The target, toxin CcdB from Alphaproteobacteria: MARFDVHRLKGAPDLLVVNVQAEFLDHLGSRVVVPLAPLGSVRQEVFSTLKPEIEVGGEPYILSTPDLGAALLSEFGEYVANVEARYRDDITRALDVLLTGF

The starting binder, a nanobody (VHH): QLQLQESGPGLVKPSETLSLTCTVSGGSIIRLWFAWGWIRQPPGKGLEWIGDIDHSGSTNYNPSLENRVTISVDTSKNQFSLKLSSVTAADTAVYYCARRILALFPPRGIDVRGQGTLVTVSS

Predicted starting complex, target first:
Amino acid sequence: MARFDVHRLKGAPDLLVVNVQAEFLDHLGSRVVVPLAPLGSVRQEVFSTLKPEIEVGGEPYILSTPDLGAALLSEFGEYVANVEARYRDDITRALDVLLTGF
Amino acid sequence: QLQLQESGPGLVKPSETLSLTCTVSGGSIIRLWFAWGWIRQPPGKGLEWIGDIDHSGSTNYNPSLENRVTISVDTSKNQFSLKLSSVTAADTAVYYCARRILALFPPRGIDVRGQGTLVTVSS
């Protein structure tokens, strides 16, 4: 799997996650992922630098950057898309805001 | 595979407290992206979401029930529980424990549930 791949999790196929882990760490048995929340499924959330819009399969999602966590390789289900071409900078900026404040 | 199993008395007297426990196997109750909770189905009616609790202890209750509901977690036993106080015959239902994807507003995002247990409120 590659960085910026979107997957469903096994056992929770309605949950989409984005792999945000650097590829040179692909030897590790886990990946840092960020969940995608469908637009309208979250209370009062709007797009922001911390929580940008990510379109997947023609549907809008909010990147829930504060909810990042680890998933084991065995937990990854169906590949859905790679969002690097369109969203690399937005995702990187969201992580920078979360982790460094910049 | 993740499995949820309800346990508790099937008969509760009016005005008393309905108490159920859900035992989780095949996965940890301490998981960032999920909440754990309860739904019910009264005879001849649709499913009603009761409430849930997440890893931080934050609860989310159905407003119609919130003054009577307590959901708690016991991480050492990988269990969570429901207490519903001051029950009446209207609380007779099949009760299911459930996992919810935290990013989705309830009742959406319920993706795993138990087999269900009938609780009858009767004198």
């Amino acid at each position: 799997m590659a960085r910026f791949d979107v997957h469903r999790l096994k056992g929770a196929p309605d949950l989409l996650v984005v792999n945000v882990q650097a590829e040179f760490l692909d030897h590790l048995g886990s990946r840092v992922v960020v969940p995608l929340a469908p637009l309208g499924s979250v209370r009062q959330e709007v797009f922001s630098t911390l929580k940008p819009e990510i379109e997947v399969g023609g549907e809008p999602y909010i990147l829930s950057t504060p909810d990042l966590g680890a998933a084991l390789l065995s937990e990854f289900g169906e590949y859905v898309a790679n969002v690097e071409a369109r969203y690399r900078d937005d995702i990187t900026r969201a992580l920078d805001v979360l982790l460094t404040g910049f | 595979q993740l499995q949820l199993q309800e346990s508790g008395p099937g008969l509760v007297k009016p005005s008393e407290t309905l108490s159920l426990t859900c035992t989780v196997s095949g996965g940890s109750i301490i998981r960032l992206w999920f909440a754990w909770g309860w739904i019910r189905q009264p005879p001849g009616k649709g499913l009603e979401w009761i409430g849930d609790i997440d890893h931080s202890g934050s609860t989310n209750y159905n407003p119609s029930l919130e003054n009577r509901v307590t959901i708690s977690v016991d991480t050492s036993k990988n269990q969570f529980s429901l207490k519903l106080s001051s029950v009446t015959a209207a609380d007779t239902a099949v009760y299911y424990c459930a996992r919810r994807i935290l990013a989705l507003f309830p009742p959406r995002g319920i993706d795993v549930r138990g087999q269900g247990t009938l609780v009858t409120v009767s004198s």

The site on CcdB included a largely hydrophobic surface formed by strand residues Leu9, Leu15, Val33, Pro35 and Gly69 to Ala71. Around it lay helical Glu75, a loop carrying Gly11, Ala12 and Asp14, and a second loop, Gly40 to Arg43, just beyond Pro38. The nanobody met this site with CDR1 (positions 31 to 34) and CDR3 (contacts between positions 99 and 108). Residues are numbered sequentially along each chain, without an antibody numbering scheme.

All structures and effects on binding described here were predicted by computation, and none was measured. Each design carried one edit to the incumbent, the best design up to that point, and was compared with it. The starting nanobody was the first incumbent.

## Design 1: Arg99Tyr

Predicted affinity decreased with Arg99Tyr in CDR3. The arginine had donated a hydrogen bond to the backbone of target Gly11, and the variant could not be placed on the target with confidence. A long, flexible donor suits a backbone carbonyl, and the stiffer tyrosine may have been unable to reach it.

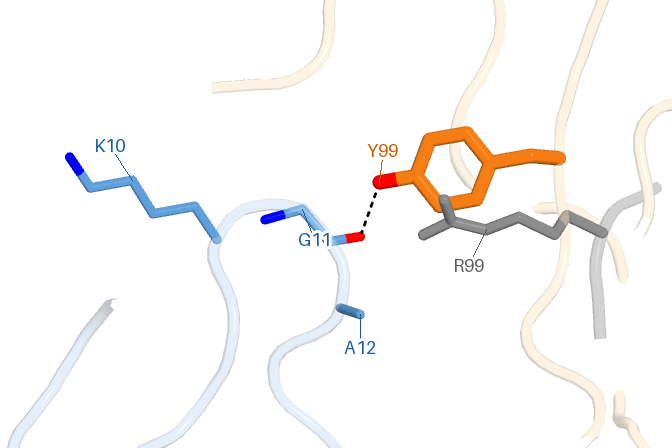
Arg99Tyr, with the old side chain in gray, the new one in orange, and target Lys10, Gly11 and Ala12 in blue. Only one of the repeated predictions is pictured each time, with dashes for its possible hydrogen bonds; the text goes by what most predictions agree on, which may be fewer bonds.

## Design 2: Trp33Arg

Trp33Arg, in CDR1, was predicted to diminish binding. The tryptophan had rested against target Leu9, Leu15, Val33, Pro35 and Gly69 while hydrogen bonding to the backbone of Asp67. No reliable bound structure emerged for the variant. Arginine can also donate hydrogen bonds, but its charge was probably a poor match for so nonpolar a surface.

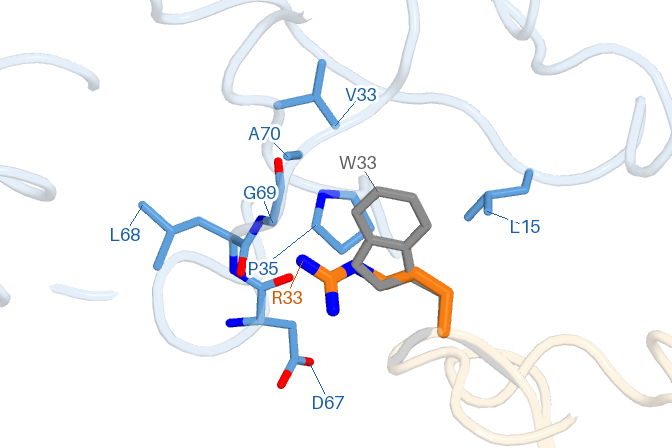
Trp33Arg laid onto the incumbent's pose, near target Leu15, Val33, Pro35, Asp67 and Gly69.

## Design 3: Arg31Ser

With Arg31Ser, computed binding went down. This CDR1 arginine had formed a salt bridge with target Glu75. Serine is uncharged and much shorter, so it likely could not span the gap to the carboxylate, although the variant's position on the target was too uncertain to show this.

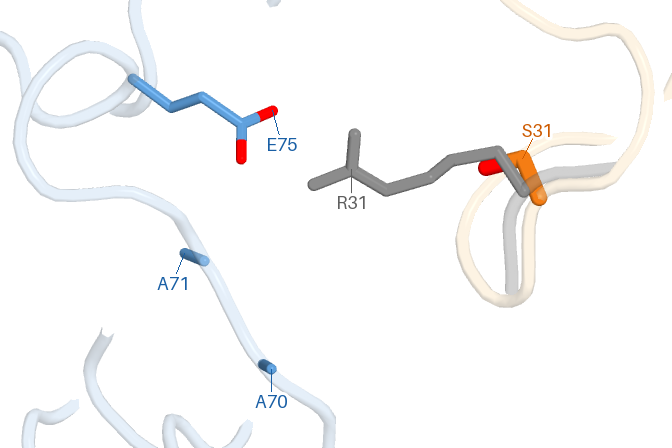
Arg31Ser superimposed on the incumbent's pose, with target Ala70, Ala71 and Glu75.

## Design 4: Phe34Arg

Predicted affinity was lower after the CDR1 edit Phe34Arg. The phenyl ring had lain against target Ala12, whose methyl group offers nothing to balance a positive charge. Loss of that nonpolar contact is a plausible cause, though the edited complex was not modelled with confidence.

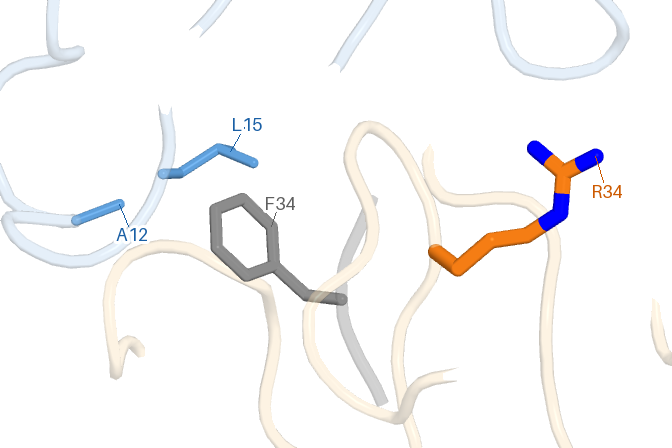
Phe34Arg beside target Ala12 and Leu15.

## Design 5: Phe105Tyr

Phe105Tyr added a hydroxyl group in CDR3, and predicted affinity decreased. Phenylalanine had lain along target Ser41, Val42 and Arg43, with a hydrogen bond between its backbone and that of Ser41. The variant gave no dependable pose. A longer aromatic side chain may have been harder to accommodate against this loop.

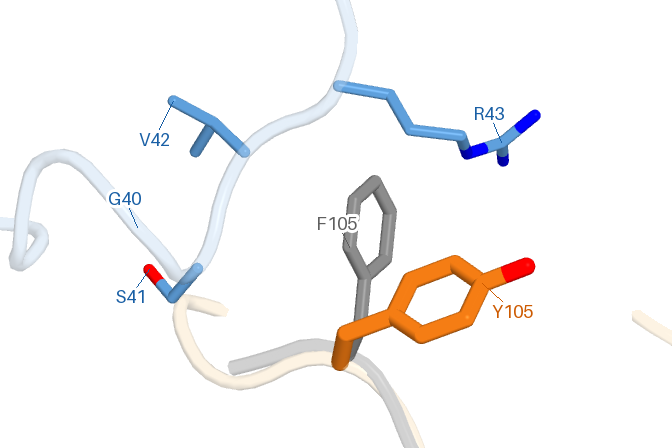
Phe105Tyr with target Gly40, Ser41, Val42 and Arg43.

## Design 6: Ile101Val

Computed binding went down when Ile101Val shortened a CDR3 side chain by one carbon. Isoleucine had touched target Asp14 and Leu15. Valine keeps the branching and hydrophobicity, which points to reach as the difference, but the variant's contacts could not be established.

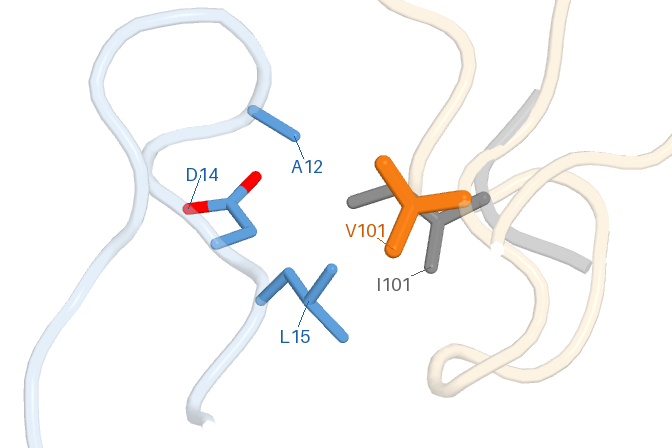
Ile101Val near target Ala12, Asp14 and Leu15.

## Design 7: Phe105Asp

Phe105Asp increased predicted affinity, and this design became the incumbent. Aspartate stayed against target Ser41 but gave up phenylalanine's contacts with Val42 and Arg43, along with the backbone hydrogen bond to Ser41. The contacts therefore did not explain the gain. Given the result with tyrosine, a small acidic residue may have suited this loop better than a ring, perhaps through longer-range attraction to target Arg43.

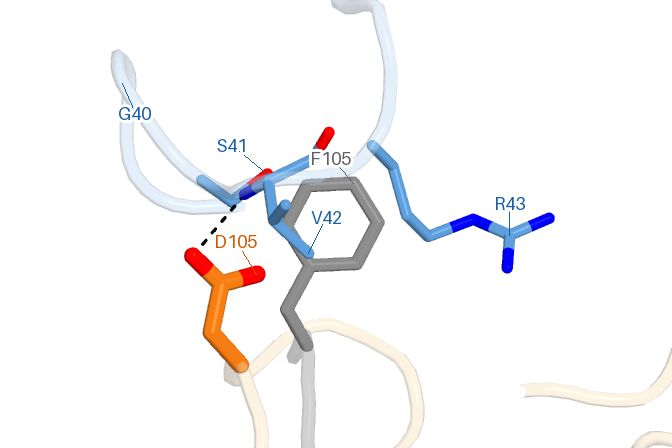
Phe105Asp alongside target Gly40 to Arg43.

## Design 8: Arg31Met

Arg31Met was predicted to diminish binding greatly. In the incumbent, the arginine both paired with target Glu75 and hydrogen bonded to the backbone of Ala70. Methionine offers much of the length but neither the charge nor the donor groups, and it yielded no trustworthy complex. Together with the serine result, this suggested that the position needed both reach and a polar tip.

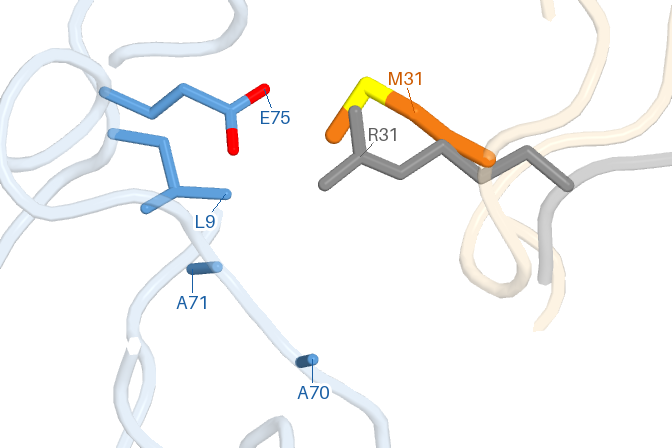
Arg31Met with target Leu9, Ala70, Ala71 and Glu75.

## Design 9: Leu104Tyr

With Leu104Tyr in CDR3, computed binding went up by a large margin, and the edit joined Asp105 in a new incumbent. Leucine had contacted target Pro38. Tyrosine kept that contact, extended to Ser41 and formed a hydrogen bond to the backbone of Asp14. Aromatic rings sit well against proline, and a ring ending in a donor probably let one residue engage both target loops.

Elsewhere, binder Arg31, Leu32 and Trp33 gained packing against target Leu9, Gly69 and Asp67, respectively, while binder Ala103 and Asp105 lost theirs against target Ala37 and Ser41.

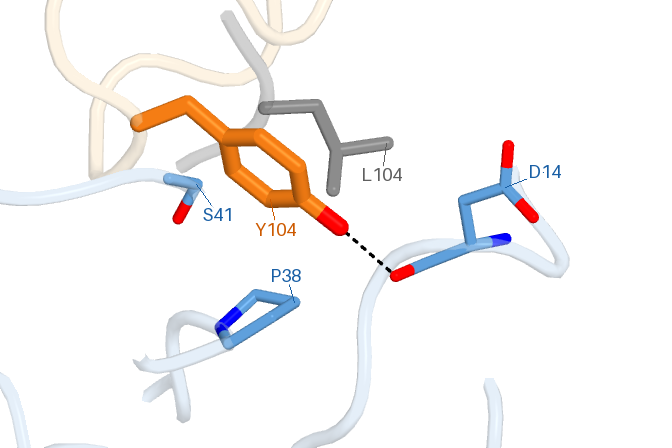
Leu104Tyr among target Asp14, Pro38 and Ser41.

## Design 10: Trp33Gln

Predicted affinity was far lower with Trp33Gln. The incumbent's tryptophan covered target Leu9, Leu15, Val33, Pro35, Asp67 and Gly69 to Ala71, and still bonded to the Asp67 backbone. The variant had no well-defined binding position. Glutamine retains an NH donor but lacks the broad indole face, so hydrogen bonding capacity alone appeared insufficient here.

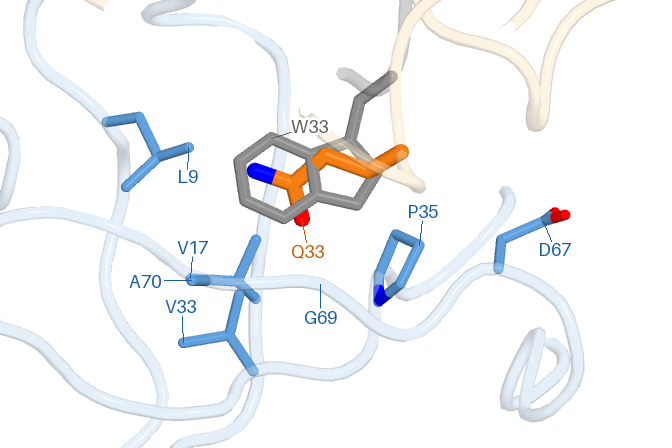
Trp33Gln with target Leu9, Val33, Pro35, Asp67, Gly69 and Ala70.

## Design 11: Ile101Val

Ile101Val, now made alongside Tyr104 and Asp105, decreased predicted affinity sharply. Valine kept isoleucine's contact with target Leu15 but no longer reached Asp14. Binder Arg31 and Phe34 also lost their packing against target Leu9, as did binder Arg108 against target Gly40. The extra carbon of isoleucine may thus have helped to seat both binder loops.

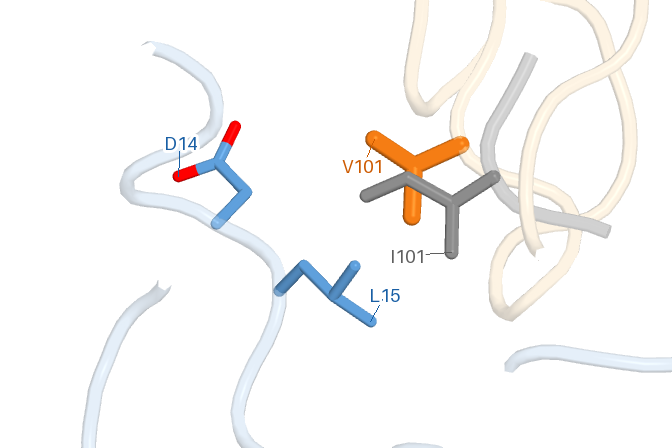
Ile101Val next to target Asp14 and Leu15.

## Design 12: Leu32Tyr

After Leu32Tyr in CDR1, computed binding went down. Leucine had touched target Gly69; tyrosine did too, and added both packing against Ala70 and a hydrogen bond to its backbone. Binder Asp105 gained contact with target Arg43, while binder Arg31 left target Leu9. These changes, mostly additions, did not account for the decline.

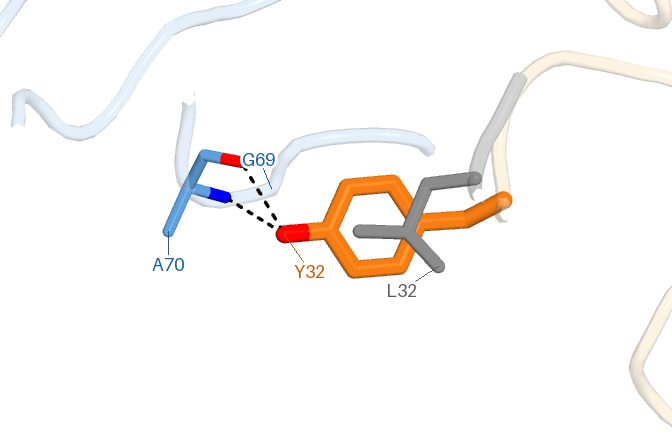
Leu32Tyr beside target Gly69 and Ala70.

## Design 13: Ala103Ile

Ala103Ile left predicted affinity about the same, and the incumbent stayed. The CDR3 alanine had only grazed target Ala37, Val42, Ser64 and Asp67, whereas isoleucine settled against Pro35 and Ala37. Meanwhile binder Arg31, Leu32 and Trp33 lost packing against target Leu9, Gly69 and Asp67, respectively. The local gain may have been offset by this loosening of CDR1.

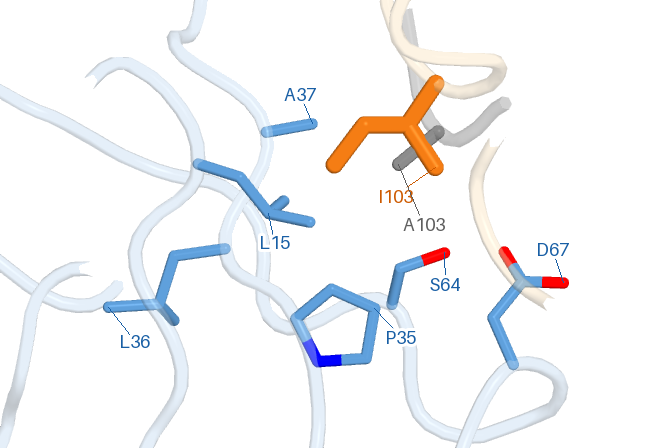
Ala103Ile near target Pro35, Ala37, Ser64 and Asp67.

## Design 14: Arg31Tyr

Computed binding was essentially unchanged by Arg31Tyr, which was not carried forward. Arginine's salt bridge to target Glu75 and contact with Leu9 gave way to a hydrogen bond and packing with Glu75. Unlike serine or methionine, tyrosine combines length with a donor, which may explain why it served without a charge.

Other contacts shifted in both directions. Binder Ala103 and Tyr104 picked up target Pro35 and Ala37, respectively, while binder Leu32 lost target Gly69, and binder Trp33 lost its packing and hydrogen bond with target Asp67.

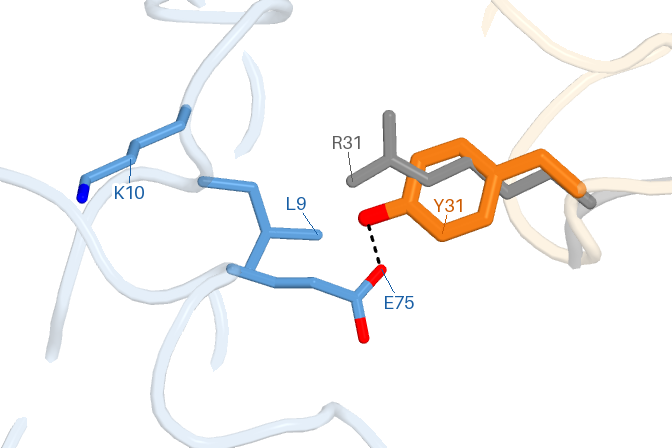
Arg31Tyr with target Leu9, Lys10 and Glu75.

## Design 15: Phe34Leu

Phe34Leu was predicted to diminish binding. In the incumbent, the ring spanned target Leu9, Ala12 and Leu15, but leucine merely brushed Ala12. Contacts of binder Arg31 with target Leu9 and binder Arg108 with target Gly40 also disappeared. Since neither arginine nor leucine matched phenylalanine, this patch seemed to call for breadth as well as hydrophobicity.

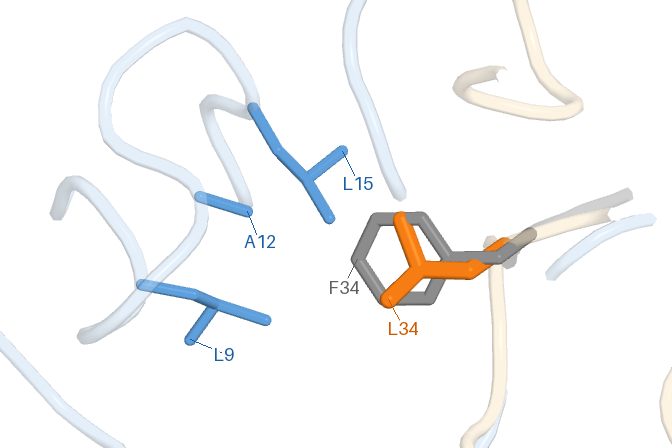
Phe34Leu facing target Leu9, Ala12 and Leu15.

## Design 16: Trp33Pro

Trp33Pro brought a large decrease in predicted affinity. Of tryptophan's wide footprint, only the contact with target Pro35 remained, and the hydrogen bond to the Asp67 backbone was gone. Binder Arg31 and Phe34 lost target Leu9, and binder Arg108 lost its packing against target Gly40. A new hydrogen bond from binder Arg31 to the target Ala70 backbone, and a contact between binder Leu102 and target Asp67, evidently did not make up for the missing indole.

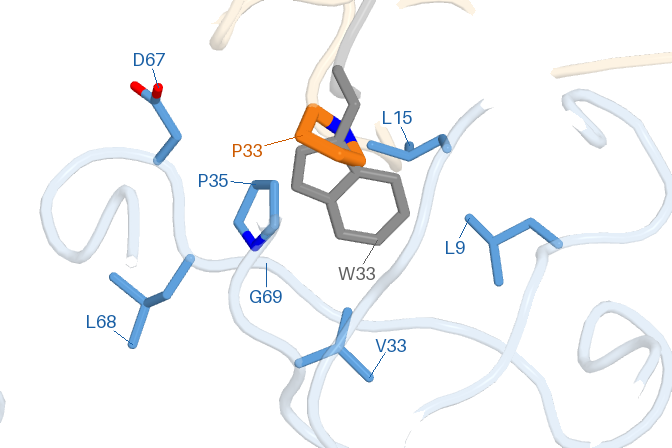
Trp33Pro with target Leu9, Leu15, Val33, Pro35, Asp67 and Gly69.

## Design 17: Tyr104Arg

Predicted affinity was lower with Tyr104Arg. Arginine preserved tyrosine's hydrogen bond to the target Asp14 backbone and its contacts with Pro38 and Ser41, so the immediate partners did not explain the difference. Binder Ala103 gained contacts with target Ala37 and Ser41, but CDR1 lost packing against target Leu9, Gly69 and Asp67. The rigid ring may have supported the overall fit better than a flexible chain.

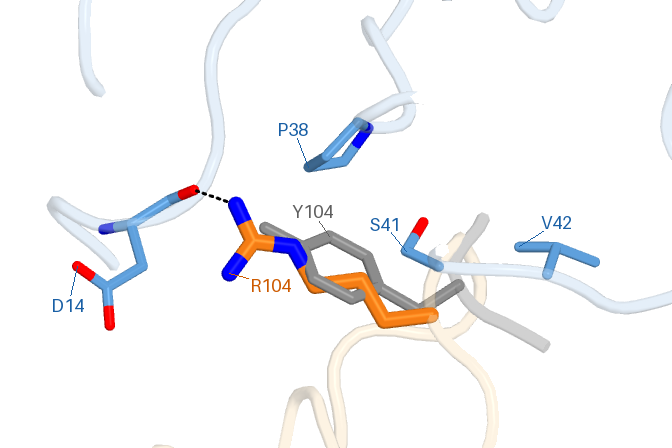
Tyr104Arg among target Asp14, Pro38, Ser41 and Val42.

## Design 18: Tyr104Asp

With Tyr104Asp, computed binding went down steeply. Tyrosine had linked the target Asp14 backbone with Pro38 and Ser41, whereas the variant could not be reliably positioned. Aspartate is short and, when ionized, has no side-chain donor for a backbone carbonyl. Its charge may also have been repelled by target Asp14.

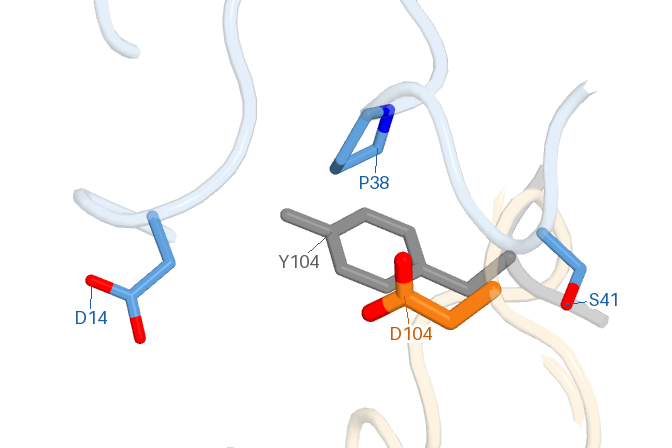
Tyr104Asp near target Asp14, Pro38 and Ser41.

## Design 19: Arg108Asp

Arg108Asp, a charge reversal in CDR3, was predicted to boost binding and gave a new incumbent. Arginine had lain against target Gly40 and Ser41 and hydrogen bonded to the Gly40 backbone. Aspartate both touched and hydrogen bonded to Ser41. Binder Tyr104 also gained target Ala37, while binder Arg31 lost target Leu9. A compact acceptor plausibly suited the serine, and may have cost less conformational freedom than holding an arginine in place.

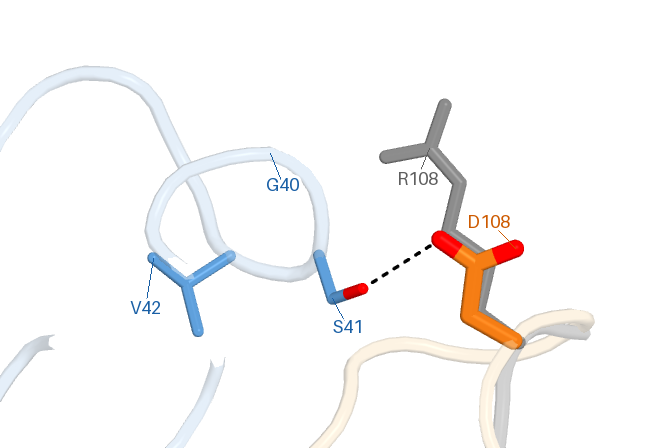
Arg108Asp beside target Gly40, Ser41 and Val42.

## The resulting design and the target's preferences

Design 19 was the best of the series: QLQLQESGPGLVKPSETLSLTCTVSGGSIIRLWFAWGWIRQPPGKGLEWIGDIDHSGSTNYNPSLENRVTISVDTSKNQFSLKLSSVTAADTAVYYCARRILAYDPPDGIDVRGQGTLVTVSS

It carried Leu104Tyr, Phe105Asp and Arg108Asp. Its predicted affinity was far higher than that of the starting nanobody, and its interface was modelled with confidence. In this complex, binder Asp105 touched target Val42, shared a backbone hydrogen bond with Ser41 and bonded to the backbone of Arg43.

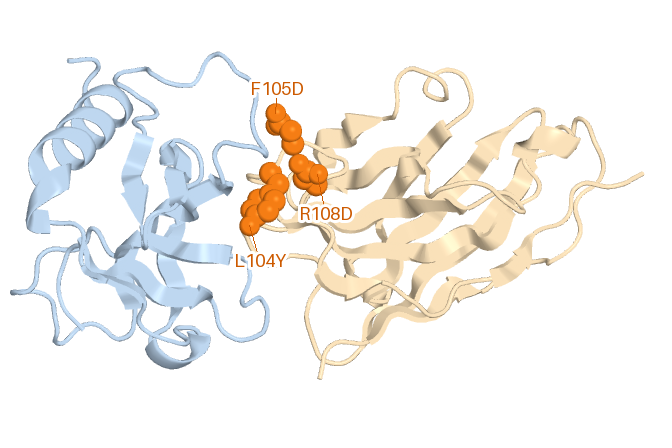
The whole final complex, with the target in pale blue, the binder in pale orange, and the side chains that differ from the start as orange spheres.

On the hydrophobic surface of CcdB, the predictions favored large, closely fitting nonpolar side chains. Binder Trp33 was central, covering the strands and bonding to the target Asp67 backbone, with support from binder Phe34 and Ile101. At the margins they favored long hydrogen bond donors: arginine or tyrosine at binder position 31 for target Glu75, Arg99 for the target Gly11 backbone, and Tyr104 for the target Asp14 backbone, with its ring against Pro38. Along the target loop around Ser41, they favored small acidic residues at binder positions 105 and 108.

The predictions disfavored replacing binder Trp33, shrinking Phe34 or Ile101, and putting a charge at 33, 34 or 104, where aspartate was especially costly. They also argued against a short or nonpolar residue at 31 and against tyrosine at 32, 99 or 105. Extra contacts at binder positions 32 and 103 brought no predicted benefit, so added bulk was best reserved for a position such as 104, where the target offered both a surface to rest on and a polar partner within reach.